Engineer: The target is a pilin from an unclassified Moritella: MSTIIKTSAILGMVVLGGVYFGKPAYESYQITKALTQPINFGETLLPQIDKLIADYDYFPTTEDIAKAGINSSKIPMVAYISSTGDTLNIEGQLKLVLINDGIAPELINQKVIFVKDSNGEWSCSMTVEEQYRPTNCSINPPQQPVYVG

The starting antibody Fv is: VH: DVQLQESGPSLVKPSQTLSLTCSVTGDSIDSGPWSWIRKFPGNRLEYMGYVTFFDHTHYNPSLKSRISITRDTSKNQYYLDLNSVTTEDTATYYCANRARSYWGQGTLVTVSA VL: DIVLTQSPATLSVTPGNSVSLSCRASQSVKRYLHWYQQKSHESPRLLIKYASQRMSGIPSRFRGRGRGTRFRLSINSVETEDFGMYFCQQRYNGSYTFGGGTKLEIK

Predicted starting complex, target first:
């Protein structure tokens, strides 16, 4: 028996055999709302990344970001930050990888990915299923790994 | 005030290795990419390559089998080694910081028997 | 290799007049095109990076524009200190080449 029967019947919400009535919409909203934290945190990093690009004349590597003191220690939902920087260009991606436990299953190990394009413009993308993506970060990541999915 | 100064031999024999030093004062070589550029007779410029803080390097493909760029943080210097030189390597060699546009004065290296 | 063709090879101008220097790439370099100035017996100086971003301390009479394969450097009201060589450089995807240069000289 799951925790399904923990509440009195509240206005037509009833759990029968693990089936939830009315919960899917609320759960979807909660998943989307939870993504606000990592998106807002990532947005606060972008000016710092831009400063590193100006100083180095390339998109910073994961090592450069760590040297600058940029990390996810104050944002529990984000396990770590990585970069696609390879010292060649000012284009790149800043990736916030979500934790693998203690969050909604739909968010486990997913990524919020900030992309700086060849025009110098930032955009927000993520690997989370499209139905859960907030409107300010709803696009697909630029490239999907062929070998790892 | 940041200054870059090239040093090394002004004459190198064919088939030998050309070795140059760039000494940096007024800034740490830990800040951004450090590069070598050369200017041939006739005013043609060639970008040779760079090295970064974590020793990432990138070399001009035309030189990749002959070039090495290294650094020594304790001396605040970085280096160019160009192997198997020919008379076509005669040029003025510059060290430079790519991001901040600091350049050395240049040093003429003649490759001659 | 990406070839950069600069034109004209020599440009004669009376101080006070304006000029425009051309740089054409053999394939797109997006906006990763930079402009350098080199005066006699001096080291090159970066004027403009990423097609249009003027470096600190560079006078506003220098303006760059373009993207893809066609780029121009404009010098409004040329001053006597502006005479010398001008080079374009591309730094696209680890490819680094210079143009052949334009000599700006007094008419």
């Amino acid at each position: 028996m799951s925790t399904i029967i923990k509440t009195s019947a509240i206005l037509g919400m009833v759990v029968l055999g693990g089936v939830y009535f009315g919960k899917p919409a609320y759960e979807s909203y909660q998943i989307t709302k939870a993504l606000t934290q990592p998106i807002n945190f990532g947005e606060t990093l972008l000016p710092q990344i831009d400063k590193l690009i100006a100083d180095y004349d390339y998109f910073p590597t994961t090592e450069d970001i760590a040297k600058a003191g940029i990390n996810s220690s104050k944002i529990p939902m984000v396990a770590y930050i990585s970069s696609t920087g390879d010292t060649l260009n000012i284009e790149g991606q800043l990736k916030l990888v979500l934790i693998n436990d203690g969050i909604a299953p739909e968010l486990i190990n997913q990524k919020v990915i900030f992309v700086k394009d060849s025009n110098g413009e930032w955009s927000c993308s993520m690997t989370v299923e499209e139905q859960y993506r907030p409107t300010n970060c709803s696009i697909n990541p630029p490239q999907q790994p062929v070998y790892v999915g | 005030d940041v200054q870059l100064q090239e040093s090394g031999p002004s004459l190198v024999k064919p088939s030998q290795t050309l070795s140059l030093t760039c000494s940096v004062t007024g800034d740490s070589i830990d800040s951004g990419p450090w590069s070598w550029i050369r200017k041939f007779p006739g005013n043609r410029l060639e970008y040779m390559g760079y090295v970064t803080f974590f020793d990432h390097t990138h070399y001009n493909p035309s030189l990749k089998s002959r070039i090495s760029i290294t650094r020594d943080t304790s001396k605040n210097q970085y280096y160019l080694d160009l192997n198997s030189v020919t008379t076509e390597d005669t040029a003025t060699y510059y060290c430079a910081n790519r991001a901040r546009s600091y350049w050395g004065q240049g040093t003429l290296v003649t490759v001659s028997a | 290799d990406i070839v950069l063709t600069q034109s004209p090879a020599t440009l004669s101008v009376t101080p006070g007049n304006s000029v425009s220097l051309s740089c054409r790439a053999s394939q797109s370099v997006k906006r990763y095109l930079h402009w350098y100035q080199q005066k006699s017996h001096e080291s090159p100086r970066l004027l403009i990076k990423y097609a249009s971003q003027r470096m600190s301390g560079i006078p506003s009479r220098f303006r760059g524009r373009g993207r893809g394969t066609r780029f121009r450097l404009s010098i409004n009201s040329v001053e006597t200190e502006d005479f010398g060589m001008y080079f374009c450089q591309q730094r696209y995807n680890g490819s680094y080449t210079f143009g052949g240069g334009t000599k700006l000289e007094i008419k």

Analyst: All structures and binding changes here come from computational predictions, not measurements.

Engineer: Numbering each chain sequentially, what does light Y92N/Y96F do?

Analyst: It is expected to help, and becomes the parent. Light N92 grazes target N89, where the tyrosine had no steady contact, while light F96 brushes target L88 as before. Heavy Y50 also gains packing against L88. These small shifts don't reveal which mutation matters.

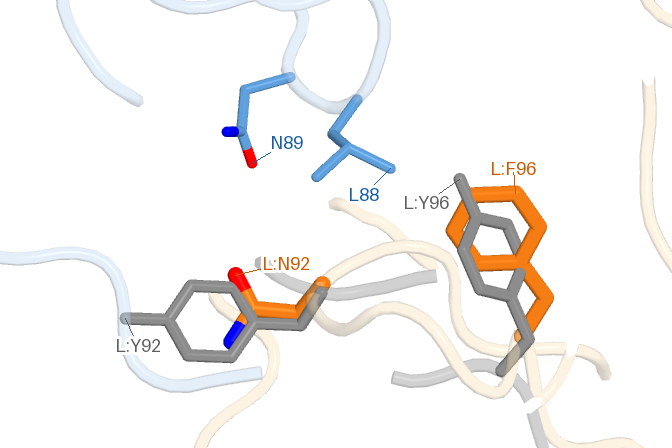
Light Y92N/Y96F near target L88 and N89, with old side chains gray, new ones orange and target residues blue. Each close-up shows one of several predicted models, with close polar atoms joined by dashes; some don't hold up in repeat predictions, and the text doesn't count them.

Engineer: What about light Y32D?

Analyst: It ranks lower, so the parent stays. This CDR-L1 tyrosine packs against target I90 and E91 and hydrogen-bonds to E91, whereas aspartate holds no steady contact. Heavy R98 also stops packing on target D57. Aspartate is probably too short, and its charge may repel E91.

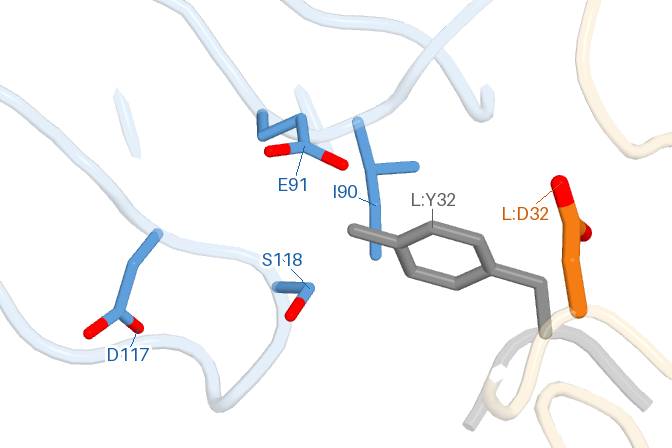
Light Y32D with target I90, E91, D117 and S118.

Engineer: And heavy P33F/T52L?

Analyst: That mutant is predicted to bind far worse and is dropped. In the parent, heavy P33 rests against target Y56 and Y58, and heavy T52 against target Y58 and T87. The mutant cannot be placed reliably, so its contacts are unknown. Larger side chains may crowd Y58, but neither mutation can be singled out.

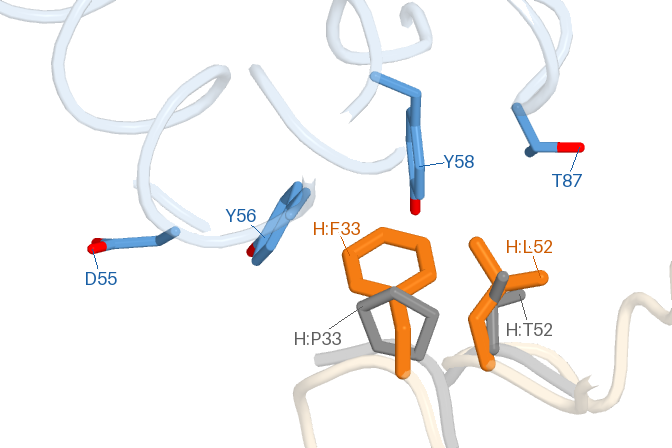
Heavy P33F/T52L laid onto the parent's pose, with target Y56, Y58 and T87.

Engineer: How does heavy D30E/F53P fare?

Analyst: It is predicted to stabilize the complex and is carried forward. In CDR-H2, heavy P53 packs on target Y56, where the phenylalanine leaned on target K67. Heavy E30 only skims K67, without the aspartate's backbone hydrogen bond. Packing also disappears between heavy Y50 and target L88, and between heavy R98 and target D57. Proline may favor a suitable loop shape, but the contacts don't explain the gain.

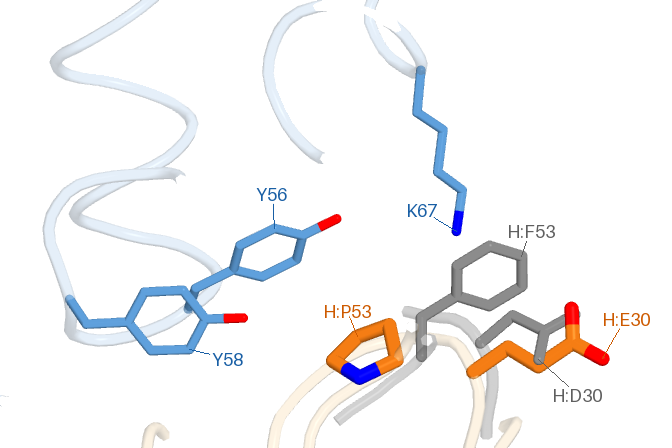
Heavy D30E/F53P with target Y56, Y58 and K67.

Engineer: What happens with heavy P53L and light Y50W?

Analyst: The ranking is about the same, so neither is kept. Heavy L53 meets target Y56 as proline does. Light W50 retains packing on target I90 and trades a hydrogen bond to target D57 for packing. Light K49 gains a salt bridge to D57 as heavy R98 loses one, perhaps balancing out.

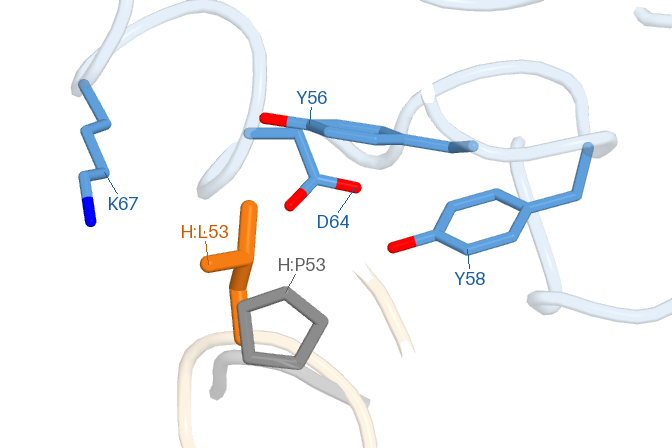
Heavy P53L with target Y56, Y58, D64 and K67.

Engineer: What does heavy H56R change?

Analyst: It is predicted to bind better and becomes the parent. This CDR-H2 histidine hardly reaches target E63 and T87. Arginine forms salt bridges with target E63 and D64, hydrogen-bonds to target Y58 and T61, and packs on T61 and T87. Its length and positive charge seem to suit this acidic helix, outweighing heavy P53's lost packing on target Y56.

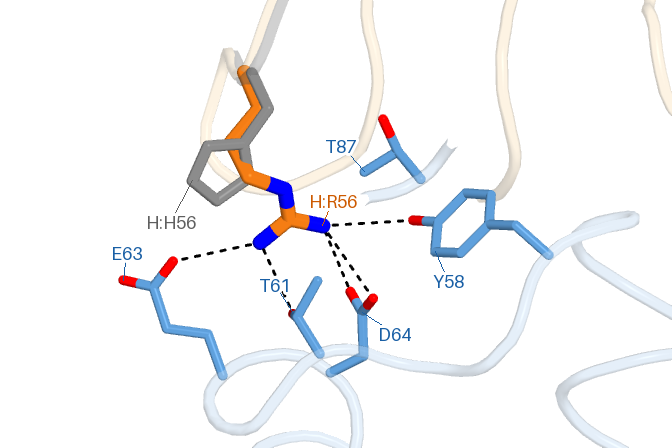
Heavy H56R with target Y58, T61, E63, D64 and T87.

Engineer: And heavy P33S?

Analyst: Little change is expected, and proline stays. Serine only brushes target Y56 and Y58, where proline packs, and heavy A99 loses its packing on Y56. New packing by heavy P53 on Y56, and by heavy R98 on target D57 and Y58, may compensate.

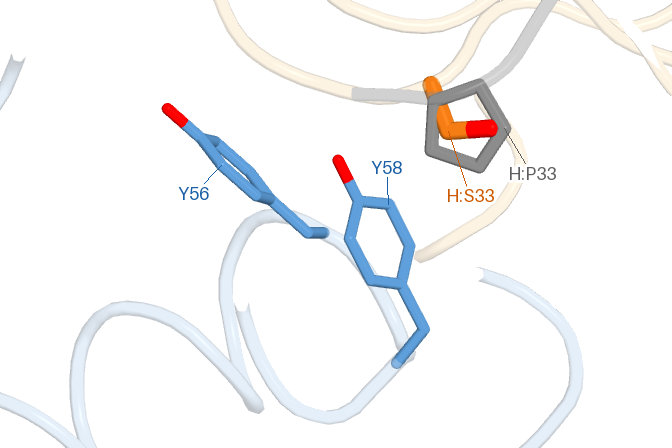
Heavy P33S with target Y56 and Y58.

Engineer: What about heavy G32S with light Y50H?

Analyst: The pair ranks level with the parent, which stays. Heavy S32 loses glycine's faint contact with target D55 and Y56. Light H50 preserves the hydrogen bond to target D57 and packing on target I90. Heavy R56 lets go of target T61 and D64, while heavy P53 and R98 gain contacts around target Y56 and Y58.

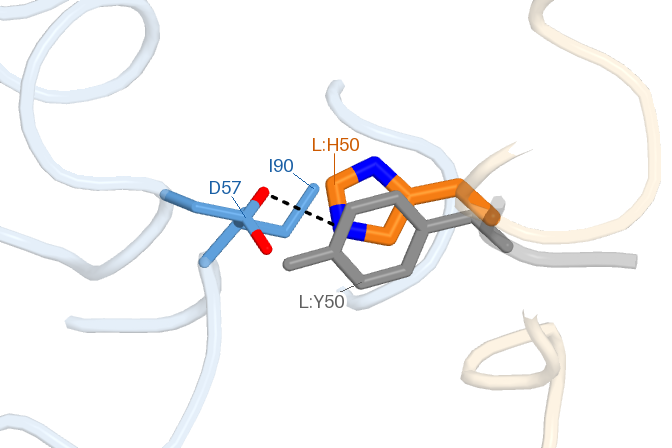
Light Y50H with target D57 and I90.

Engineer: Suppose the mutant is light Y50H/Q53E?

Analyst: Predicted binding is essentially unchanged, so it is set aside. Light H50 still packs on target I90 but lacks the hydrogen bond to target D57, suggesting that bond is dispensable. Neither residue at light 53 makes steady contact, and light R67 gains a hydrogen bond to target N119.

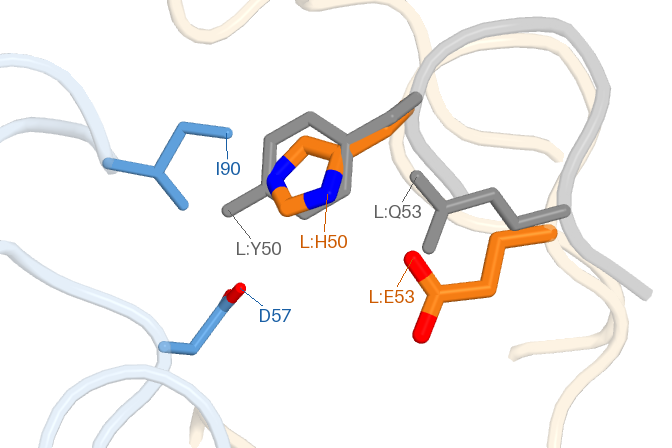
Light Y50H/Q53E with target D57 and I90.

Engineer: How about light G94K?

Analyst: It is expected to neither help nor hurt, and is not kept. Lysine, like glycine, just grazes target L88, so this CDR-L3 position seems to have room. Heavy H58 exchanges packing on L88 for a hydrogen bond to target T87.

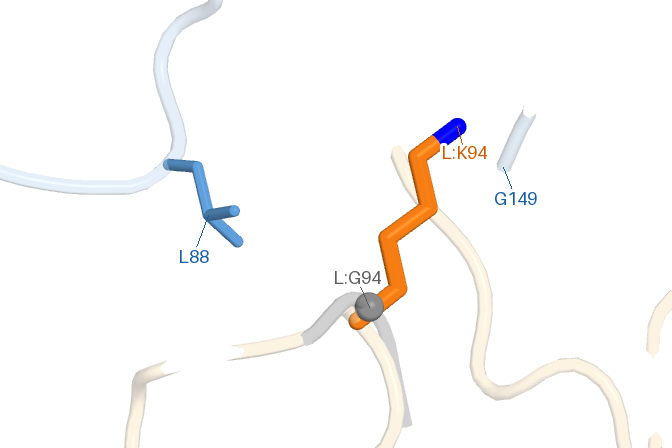
Light G94K with target L88 and G149.

Engineer: And heavy D55G together with light G94K?

Analyst: That pair is expected to hurt and is dropped. Light K94 again skims target L88 and was neutral alone, which points to heavy D55G, although neither residue there steadily touches the target. Glycine may loosen CDR-H2: heavy R56 loses its bonds to target T61 and D64, and heavy H58 its packing on L88, though heavy P53 and R98 gain packing. Similar losses were tolerated earlier, so the cause is uncertain.

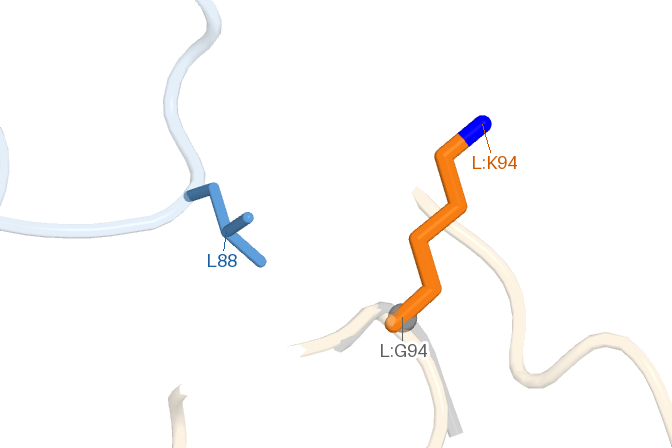
Light G94K with target L88.

Engineer: What is the prediction for heavy S31F/F54N?

Analyst: It strongly destabilizes the modelled complex, so the parent stays. Heavy F31 loses serine's slight contact with target Y56. Heavy N54 hydrogen-bonds to target E63 and K67 but gives up phenylalanine's packing on K67. Heavy E30, P33 and T52 also lose contacts with target K67, Y58 and T87, respectively. Polar bonds may poorly replace a ring lying along long side chains, though heavy S31F could also be responsible.

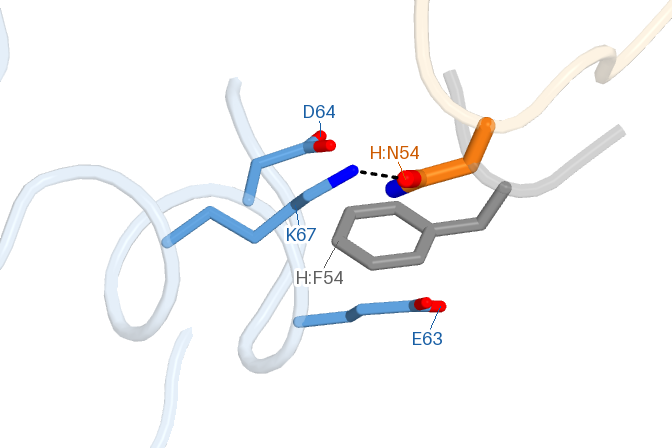
Heavy F54N with target E63, D64 and K67.

Engineer: What about heavy G32N/A99Q?

Analyst: It ranks lower and is not kept. Heavy A99, in CDR-H3, fits against target Y56 and D57; glutamine instead packs on target D55 and hydrogen-bonds to its backbone. Heavy N32 still brushes D55 but leaves Y56. Heavy R100 gains a salt bridge to D57, while heavy E30 and R56 lose bonds. Either larger residue might shift the fit.

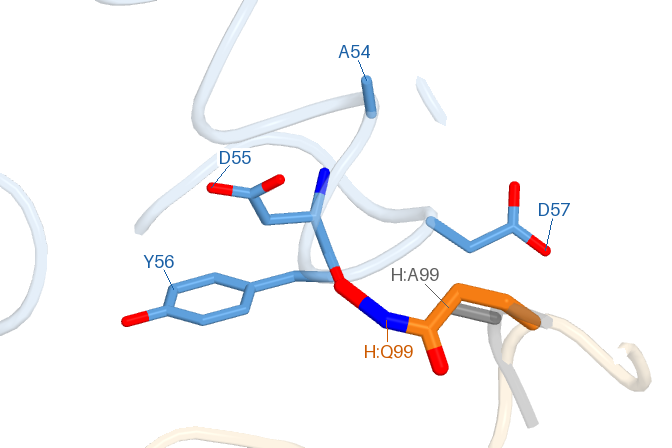
Heavy A99Q with target A54, D55, Y56 and D57.

Engineer: And light S28N/R91K?

Analyst: Binding is predicted to be worse, so the parent stands. Light 28 has no steady contact either way, and light K91 keeps the salt bridge to target D57. Heavy R98 loses a hydrogen bond to target L88's backbone. Arginine's broader tip may organize this region better, but the contacts say little.

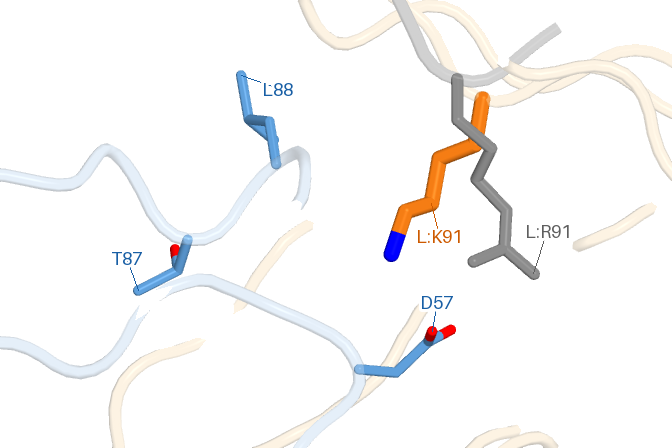
Light R91K with target D57, T87 and L88.

Engineer: What does heavy T52S with light Y32F do?

Analyst: It ranks far lower and is dropped. Heavy S52 gains a hydrogen bond to target Y58 but stops packing on target T87, as does heavy Y50. Light F32 packs on target N89, E91 and S118, yet loses target I90 and the hydrogen bond to E91. Heavy A99 loses packing on target Y56. The missing methyl and hydroxyl could both matter.

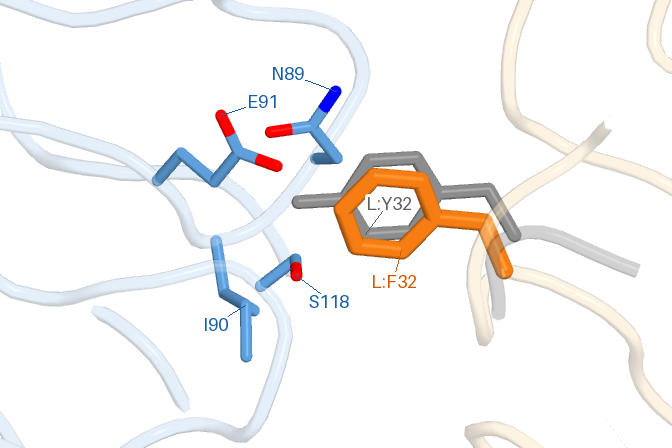
Light Y32F with target N89, I90, E91 and S118.

Engineer: Which design comes out best?

Analyst: The one carrying light Y92N/Y96F and heavy D30E/F53P/H56R. It is predicted to bind far better than the start, with a confidently modelled interface: VH: DVQLQESGPSLVKPSQTLSLTCSVTGDSIESGPWSWIRKFPGNRLEYMGYVTPFDRTHYNPSLKSRISITRDTSKNQYYLDLNSVTTEDTATYYCANRARSYWGQGTLVTVSA VL: DIVLTQSPATLSVTPGNSVSLSCRASQSVKRYLHWYQQKSHESPRLLIKYASQRMSGIPSRFRGRGRGTRFRLSINSVETEDFGMYFCQQRNNGSFTFGGGTKLEIK

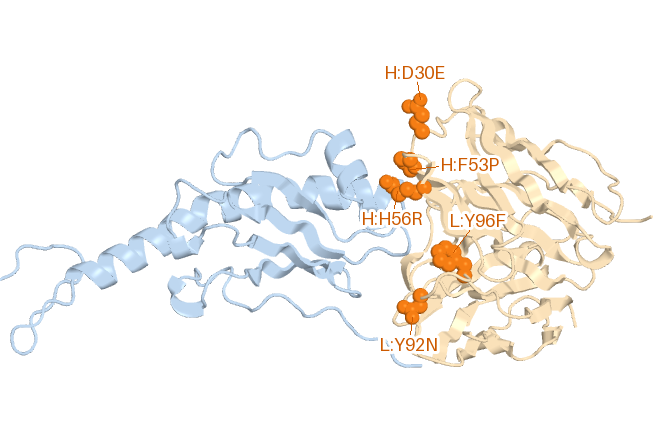
The final complex, target pale blue and binder pale orange, with side chains that differ from the start as orange spheres.

Engineer: So what does this target want from a binder?

Analyst: The predictions favor positive charges facing its acidic residues: heavy R56 at target E63 and D64, heavy R98 and light R91 at target D57, and light K30 at target E91. Of these, only heavy R56 is shown to bring a gain by itself. They also favor tyrosine at light 32, offering a ring to target I90 and a hydroxyl to E91, while light 50 appears to accept several aromatic rings.

Paired mutations suggest, less firmly, keeping compact heavy P33, T52 and A99 against target Y56 to Y58, and aromatic heavy F54 along target E63 and K67. Heavy Y50 and H58 cover target T87 and L88. The predictions argue against aspartate at light 32, glycine at heavy 55, added bulk around target Y56 and Y58, and trading established packing for new hydrogen bonds.